Editing a nanobody against a Pandoraea cupin

The target was a cupin from Pandoraea: MTASSTPSLITFAPAQAGEAIFDHPAEARRVSGNPQRVTRPFYTDALGEFDCGEWTCEPGAWCIAFGPHRQEYFSIIEGRIRISDLEGNASEFGPGDACVIPAGFEGVFEVVEPVRKHFVMFERKAT

The starting nanobody, numbered sequentially like the target, was: EVQLVESGGGLVQAGGSLRLSCVASGITVRTAWMAWYRQPPGNERDWVATIIIEFTGYADSVKGRFTVSRDNAKNTLYLQMNSLEPEDTATYYCWDNRNDIWGQGTLVTVSS

Folding the sequences together gives this model.
């Protein structure tokens, strides 16, 4: 029997967060403001297919487009966002709400009130 | 087949105005994420303006002078360019994000 070490749980406790990553939406994608975004990674699997962590963002809005293999689950801890699809259907999310942005989604991501969310990004790698 | 055809370029004096058109076929402009880019002579293509849903965004260099809009009945995207300066001289392209399709471009020359 080939034994491998059993991994420990990774909790979303502040001590387990990786280095914070600061960025802004690319200029050509911005439609309102230039909000600072902060990602605190908690776990990424060996292939980089499964990424999760905590994310905060100042108010603003930008275009998003997910490729055919990229999806995101998130839940809102604080603040408020609005996501609109290309038909103009908008959904708002506040504390306690959750959402999946599915592969192929195109639209606008708007931070209405300063937001903190937990997220899981999944992107299947081509084989 | 998606096609984008720009028109309305030409020679204009500094301080003047010009309106560019981009007629689309194979996509519906109302629900498209579209943009204008420009390529100055000898330079890379630069982003100018975006229109998506009810939102618009502009590069800092054109903010307040340029306005992107569309006419859904004509399936056409517009770029209204006011207060033109010589540095606005470029070939202007419209672009559709989903298909990554560009038009052939229309040349704008702004003389001093």

All structures and effects on binding described here came from computation, not from experiment.

The first step was Ile52Val, in the binder's CDR2, where the isoleucine lay against the target's Cys63, Leu86, Gly107 and Val108. For this variant, predicted affinity stayed level with that of the parent (the best design so far), so the edit was not kept. Valine, one carbon shorter, reached only Cys63 and Val108, which apparently sufficed here.

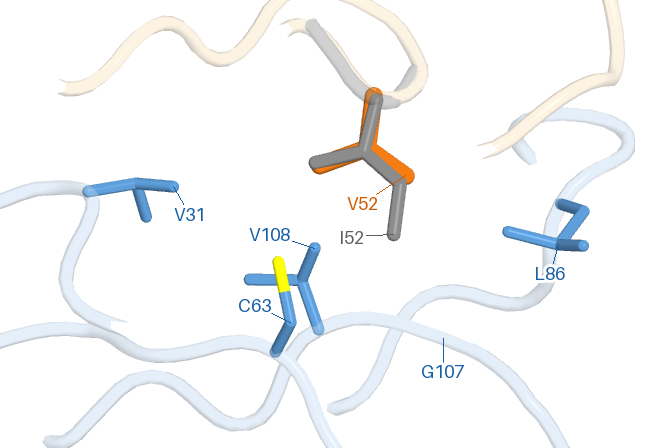
Ile52Val near target Cys63, Leu86, Gly107 and Val108, with the old side chain gray, the new one orange and the target's residues blue. Only one of the repeated predictions is pictured each time, with dashes for its possible hydrogen bonds; the text counts only contacts that most of the models share.

Next came Arg30Trp + Ala59Gln. The binder's Arg30, in CDR1, formed a salt bridge with target Glu87, while Ala59 in CDR2 only grazed target Glu27. The variant's predicted affinity came out far behind the parent's. Tryptophan found no stable partner, and glutamine still just brushed Glu27. Binder Thr31 also lost its packing on target Leu86 and Glu87, so CDR1 may have loosened from that loop, though neither edit was tested alone.

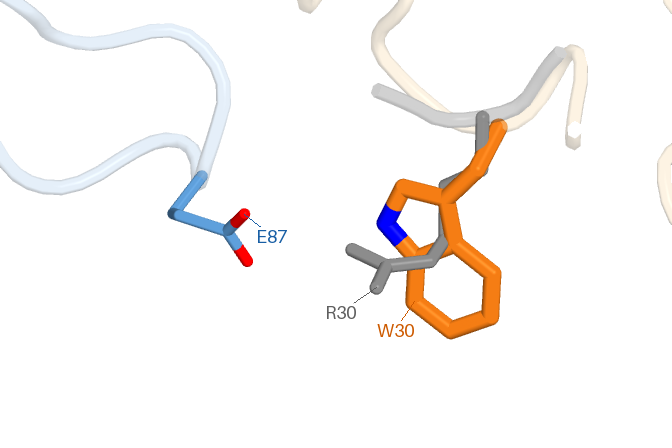
Arg30Trp beside the target's Glu87.

Ile52Phe + Phe55Leu altered two hydrophobic CDR2 residues: Ile52, in its patch around target Cys63, and Phe55, which rested on target Val31 and Val108. The pair seemed to diminish modelled affinity greatly. No reliable binding pose emerged, leaving no new contacts to inspect. A ring may have been too bulky at 52, or leucine too small at 55.

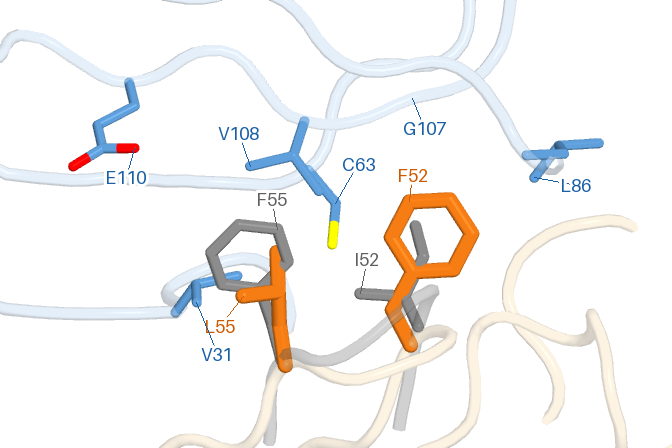
Ile52Phe + Phe55Leu with target Val31, Cys63, Leu86 and Val108.

In Ile53Leu + Arg98Leu, the old CDR2 isoleucine had covered target Ser84, Asp85, Leu86 and Val108, and the old CDR3 arginine had packed and paired with target Glu106. Predicted binding went down sharply, and the complex could not be modelled with confidence. Moving a side-chain branch and putting a hydrophobic group beside a carboxylate were both plausible costs.

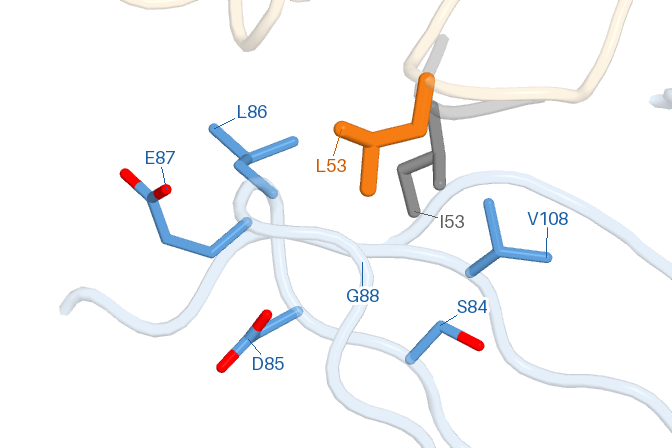
Ile53Leu, overlaid on the parent's pose, near target Ser84, Asp85, Leu86 and Val108.

The following step was Trp33Tyr + Asn97Leu. Trp33 in CDR1 spanned target Arg29, Cys63 and Ala65, whereas Asn97 in CDR3 lightly touched target Ala65 and Glu106. For this variant, computed affinity fell far below the parent's, with no dependable pose. Tyrosine perhaps could not cover as much as the broad indole, but the leucine might equally have been responsible.

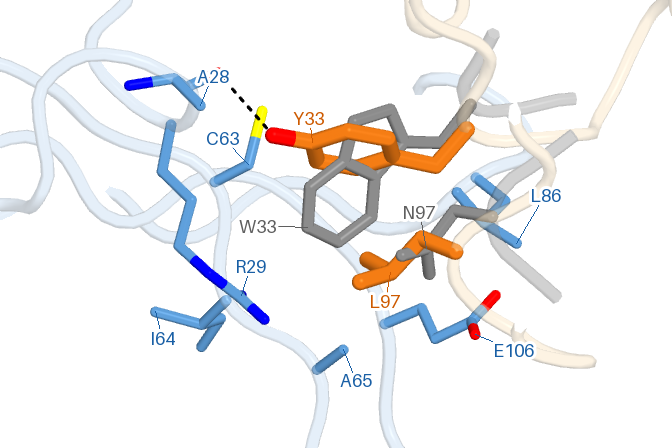
Trp33Tyr + Asn97Leu with target Arg29, Cys63, Ala65 and Glu106.

Thr56Leu + Gly57Tyr enlarged two CDR2 residues at the rim. Both had skimmed target Val31, and the glycine also skimmed the target's Arg30. The variant's expected affinity came out well behind, and its placement on the target was uncertain. Light contact need not mean spare room, and these larger side chains may have crowded the target's loop.

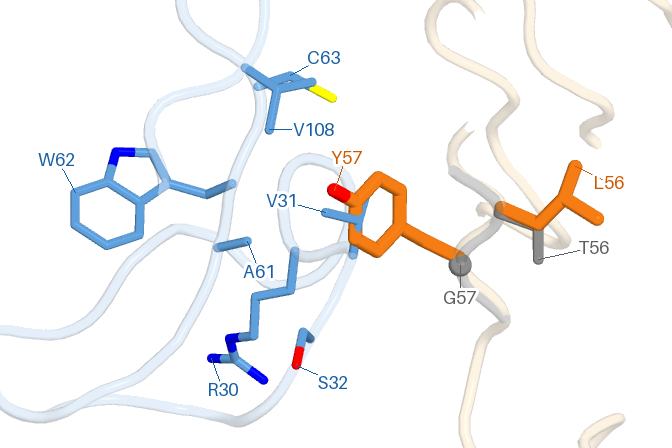
Thr56Leu + Gly57Tyr, superimposed on the parent's pose, near the target's Arg30 and Val31.

Then came Thr31Lys + Arg98Lys. Thr31 in CDR1 leaned on target Leu86 and Glu87, and Arg98 held the salt bridge to target Glu106. The edits appeared to enhance predicted affinity, and this variant became the parent. Lys31 packed on Glu87 and hydrogen-bonded to its backbone, while Lys98 made no lasting contact. Binder Arg30 lost its salt bridge too, Ile53 slipped off target Val108, and framework Asp60 no longer sat near the like charge of target Glu27. The new hydrogen bond or the eased repulsion may have helped, but the edits could not be credited separately. Neither salt bridge looked essential.

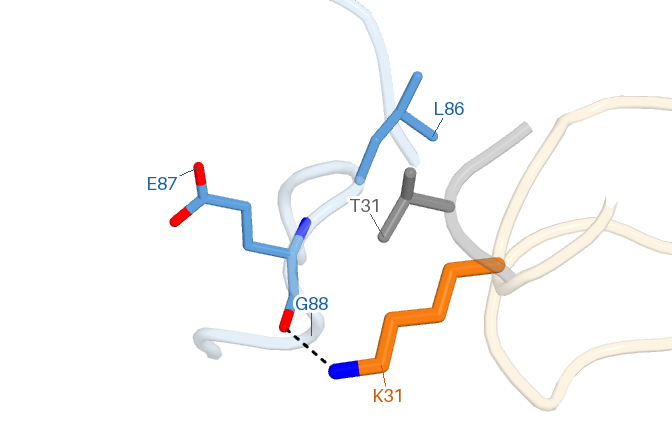
Thr31Lys at the target's Leu86, Glu87 and Gly88.

Ile52Leu was tried on that parent, whose isoleucine still touched target Cys63, Leu86, Gly107 and Val108. Modelled binding went down steeply. Leucine kept the other partners but missed Leu86. Binder Lys31 traded its backbone hydrogen bond and packing for a salt bridge with target Glu87, and Phe55 gained contact with target Ser84. Since valine had also missed Leu86 at no evident cost, the likelier trouble was that leucine's different branching shifted the surrounding fit.

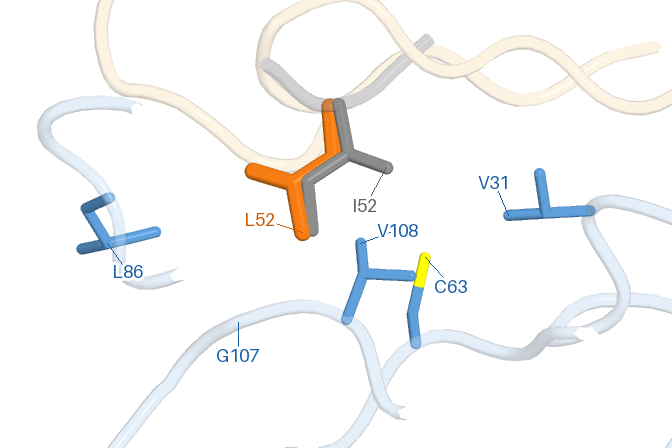
Ile52Leu among target Cys63, Leu86, Gly107 and Val108.

Ile52Met put a longer, unbranched side chain in place of the same isoleucine between target Cys63 and Val108. For this variant, predicted affinity fell a long way, and no trustworthy pose was found. Methionine is hydrophobic too, which suggested that the site needed a compact shape as well.

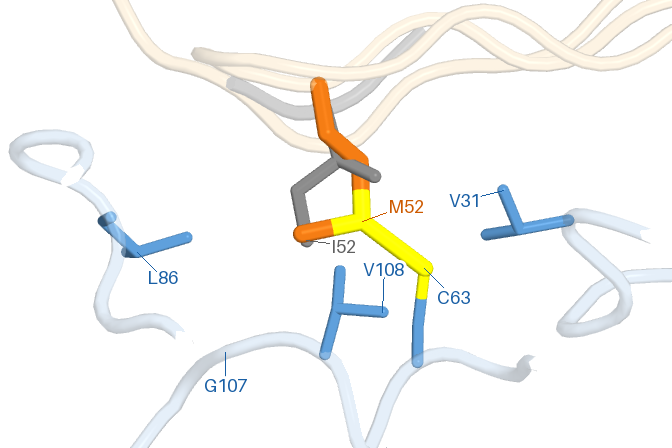
Ile52Met with target Cys63, Leu86, Gly107 and Val108.

Thr50Ser edited the CDR2 threonine that hydrogen-bonded to the backbone of Ala28, in a target helix. The variant's computed affinity came out far behind the parent's, without a convincing pose. Serine retains the hydroxyl, so the missing methyl may have been holding that group in position or filling space beside it.

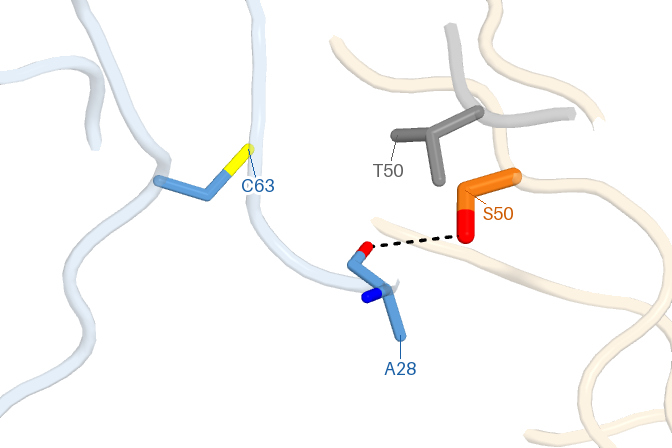
Thr50Ser near the target's Ala28 and Cys63.

Ala32Thr + Ile52Val combined an edit at a CDR1 alanine that had no regular target contact with the earlier shortening of Ile52 in its hydrophobic patch. The pair seemed to diminish predicted affinity, though less drastically. Thr32 made no consistent contact either, and Val52 again reached only target Cys63 and Val108. Threonine may have disturbed CDR1, but valine had been neutral only on a different parent, so the cause stayed open.

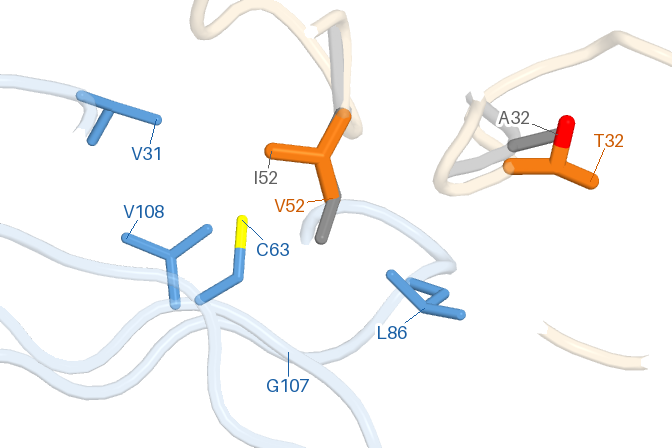
Ala32Thr + Ile52Val, with target Cys63, Leu86, Gly107 and Val108 drawn.

Ile52Tyr replaced the isoleucine lying on target Cys63, Leu86, Gly107 and Val108 with an aromatic ring. Expected binding went down heavily, and the model settled on no reliable pose. Together with the other substitutions there, this pointed to a tight space suited to a small side chain branched at the beta carbon.

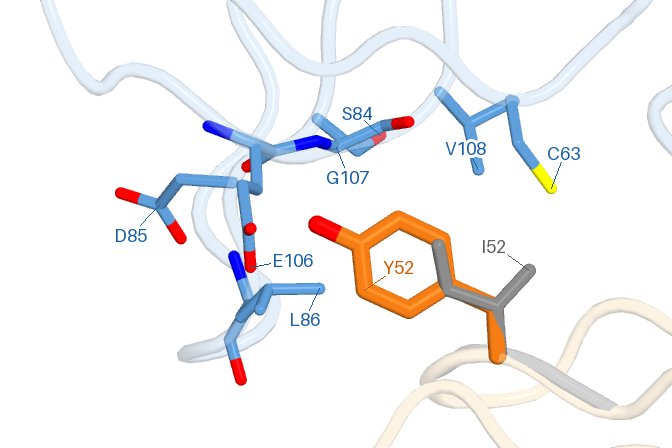
Ile52Tyr, placed on the parent's pose, near target Cys63, Leu86, Gly107 and Val108.

Asn97His edited CDR3, where the parent's asparagine made only glancing contact with target Glu106. For this variant, predicted affinity rose, and it took over as the parent. Histidine brushed both Ala65 and Glu106 of the target. A flat, polar ring could suit a spot between a methyl group and a carboxylate, but such faint contacts did not really explain the gain.

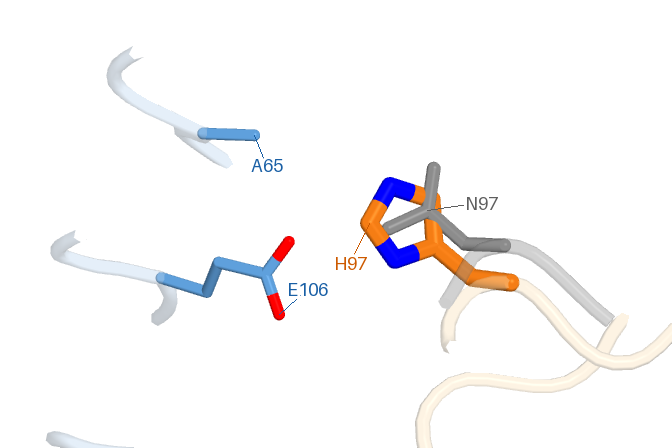
Asn97His beside target Ala65 and Glu106.

The next step was Lys31Asn + Thr56Ser. Lys31 had packed on target Glu87 and hydrogen-bonded to its backbone, while Thr56 had grazed target Val31. The variant's modelled affinity came out ahead, making it the new parent. Asn31 hydrogen-bonded to the backbone of target Leu86 instead, and Ser56 still just grazed Val31. A short amide may have gripped that loop with less loss of flexibility than lysine, although the serine could also have contributed.

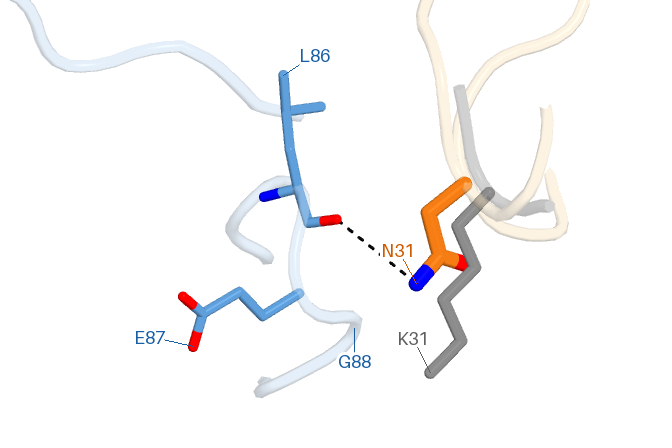
Lys31Asn at target Leu86, Glu87 and Gly88.

With Trp33Met + Gly57Ser, the outgoing tryptophan had been lying across target Arg29, Cys63, Ile64 and Ala65, and the glycine had lightly touched the target's Arg30 and Val31. The edits seemed to diminish computed affinity severely. Met33 held only Arg29 and Cys63, and Ser57 skimmed the target's Ala28 and Arg30. Binder His97 and Lys98 gained packing on target Ala65 and Glu106, respectively, without making up the deficit. Losing the indole's coverage was a likely cost, as was giving up the glycine.

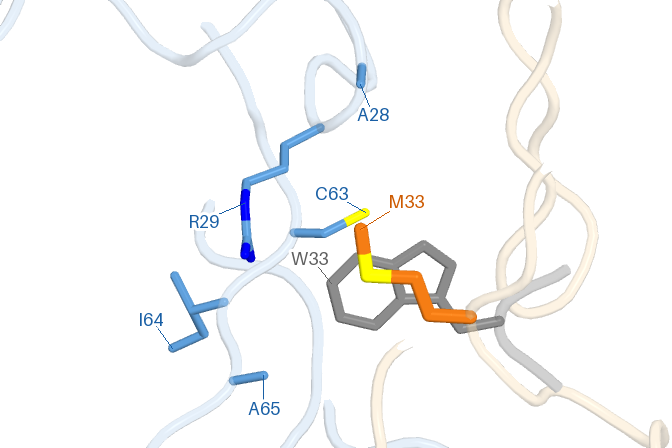
Trp33Met with target Arg29, Cys63, Ile64 and Ala65.

Gly57Thr edited that glycine alone, next to the target's Arg30 and Val31. Predicted binding went down markedly. Threonine packed on both residues and hydrogen-bonded to the backbone of target Arg30, and binder His97 gained a hydrogen bond to target Glu106. However, binder Asp60 was again close to target Glu27. The added contacts may have come at the price of that repulsion, or of a backbone shape only glycine adopts easily. Every variant that replaced Gly57 had fared much worse.

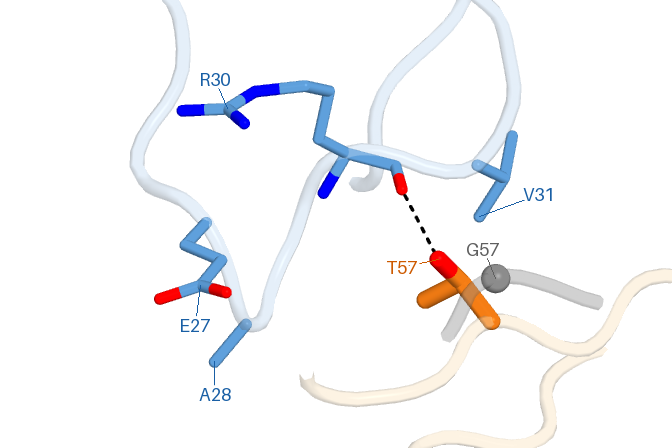
Gly57Thr near the target's Glu27, Ala28, Arg30 and Val31.

The best design overall was the one from the Lys31Asn + Thr56Ser step. Relative to the start it carried Thr31Asn + Thr56Ser + Asn97His + Arg98Lys, and it was predicted to bind far better, with a confidently modelled interface.

Its sequence was: EVQLVESGGGLVQAGGSLRLSCVASGITVRNAWMAWYRQPPGNERDWVATIIIEFSGYADSVKGRFTVSRDNAKNTLYLQMNSLEPEDTATYYCWDHKNDIWGQGTLVTVSS

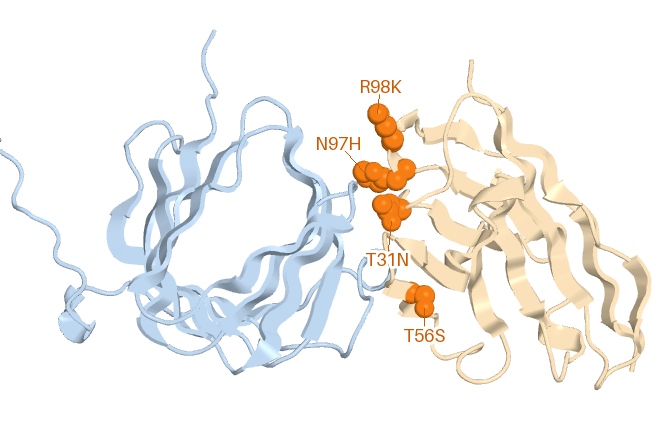
The final complex, with the target pale blue, the binder pale orange and the side chains that differ from the start as orange spheres.

The predictions favored a binder that kept its closely fitted hydrophobic core. Trp33 supplied a broad ring over target Arg29 and Cys63 to Ala65, and Ile52 a compact, beta-branched side chain among target Cys63, Leu86, Gly107 and Val108. Ile53 covered target Ser84 and Leu86, Phe55 covered target Val31 and Val108, and framework Trp47 rested on target Glu27 and Ala28. Support for Trp33, Ile53 and Phe55 came only from paired edits, and Trp47 was never varied.

Around that core, the predictions favored hydrogen bonds to the target's backbone, from binder Thr50 to Ala28 and from binder Asn31 to Leu86, with histidine at binder position 97, a small residue at 56 and glycine at 57. Salt bridges to target Glu87 and Glu106 appeared dispensable. The things to avoid were leucine, methionine or an aromatic at 52, serine at 50, a side chain at 57, and possibly any shift that brought binder Asp60 toward target Glu27.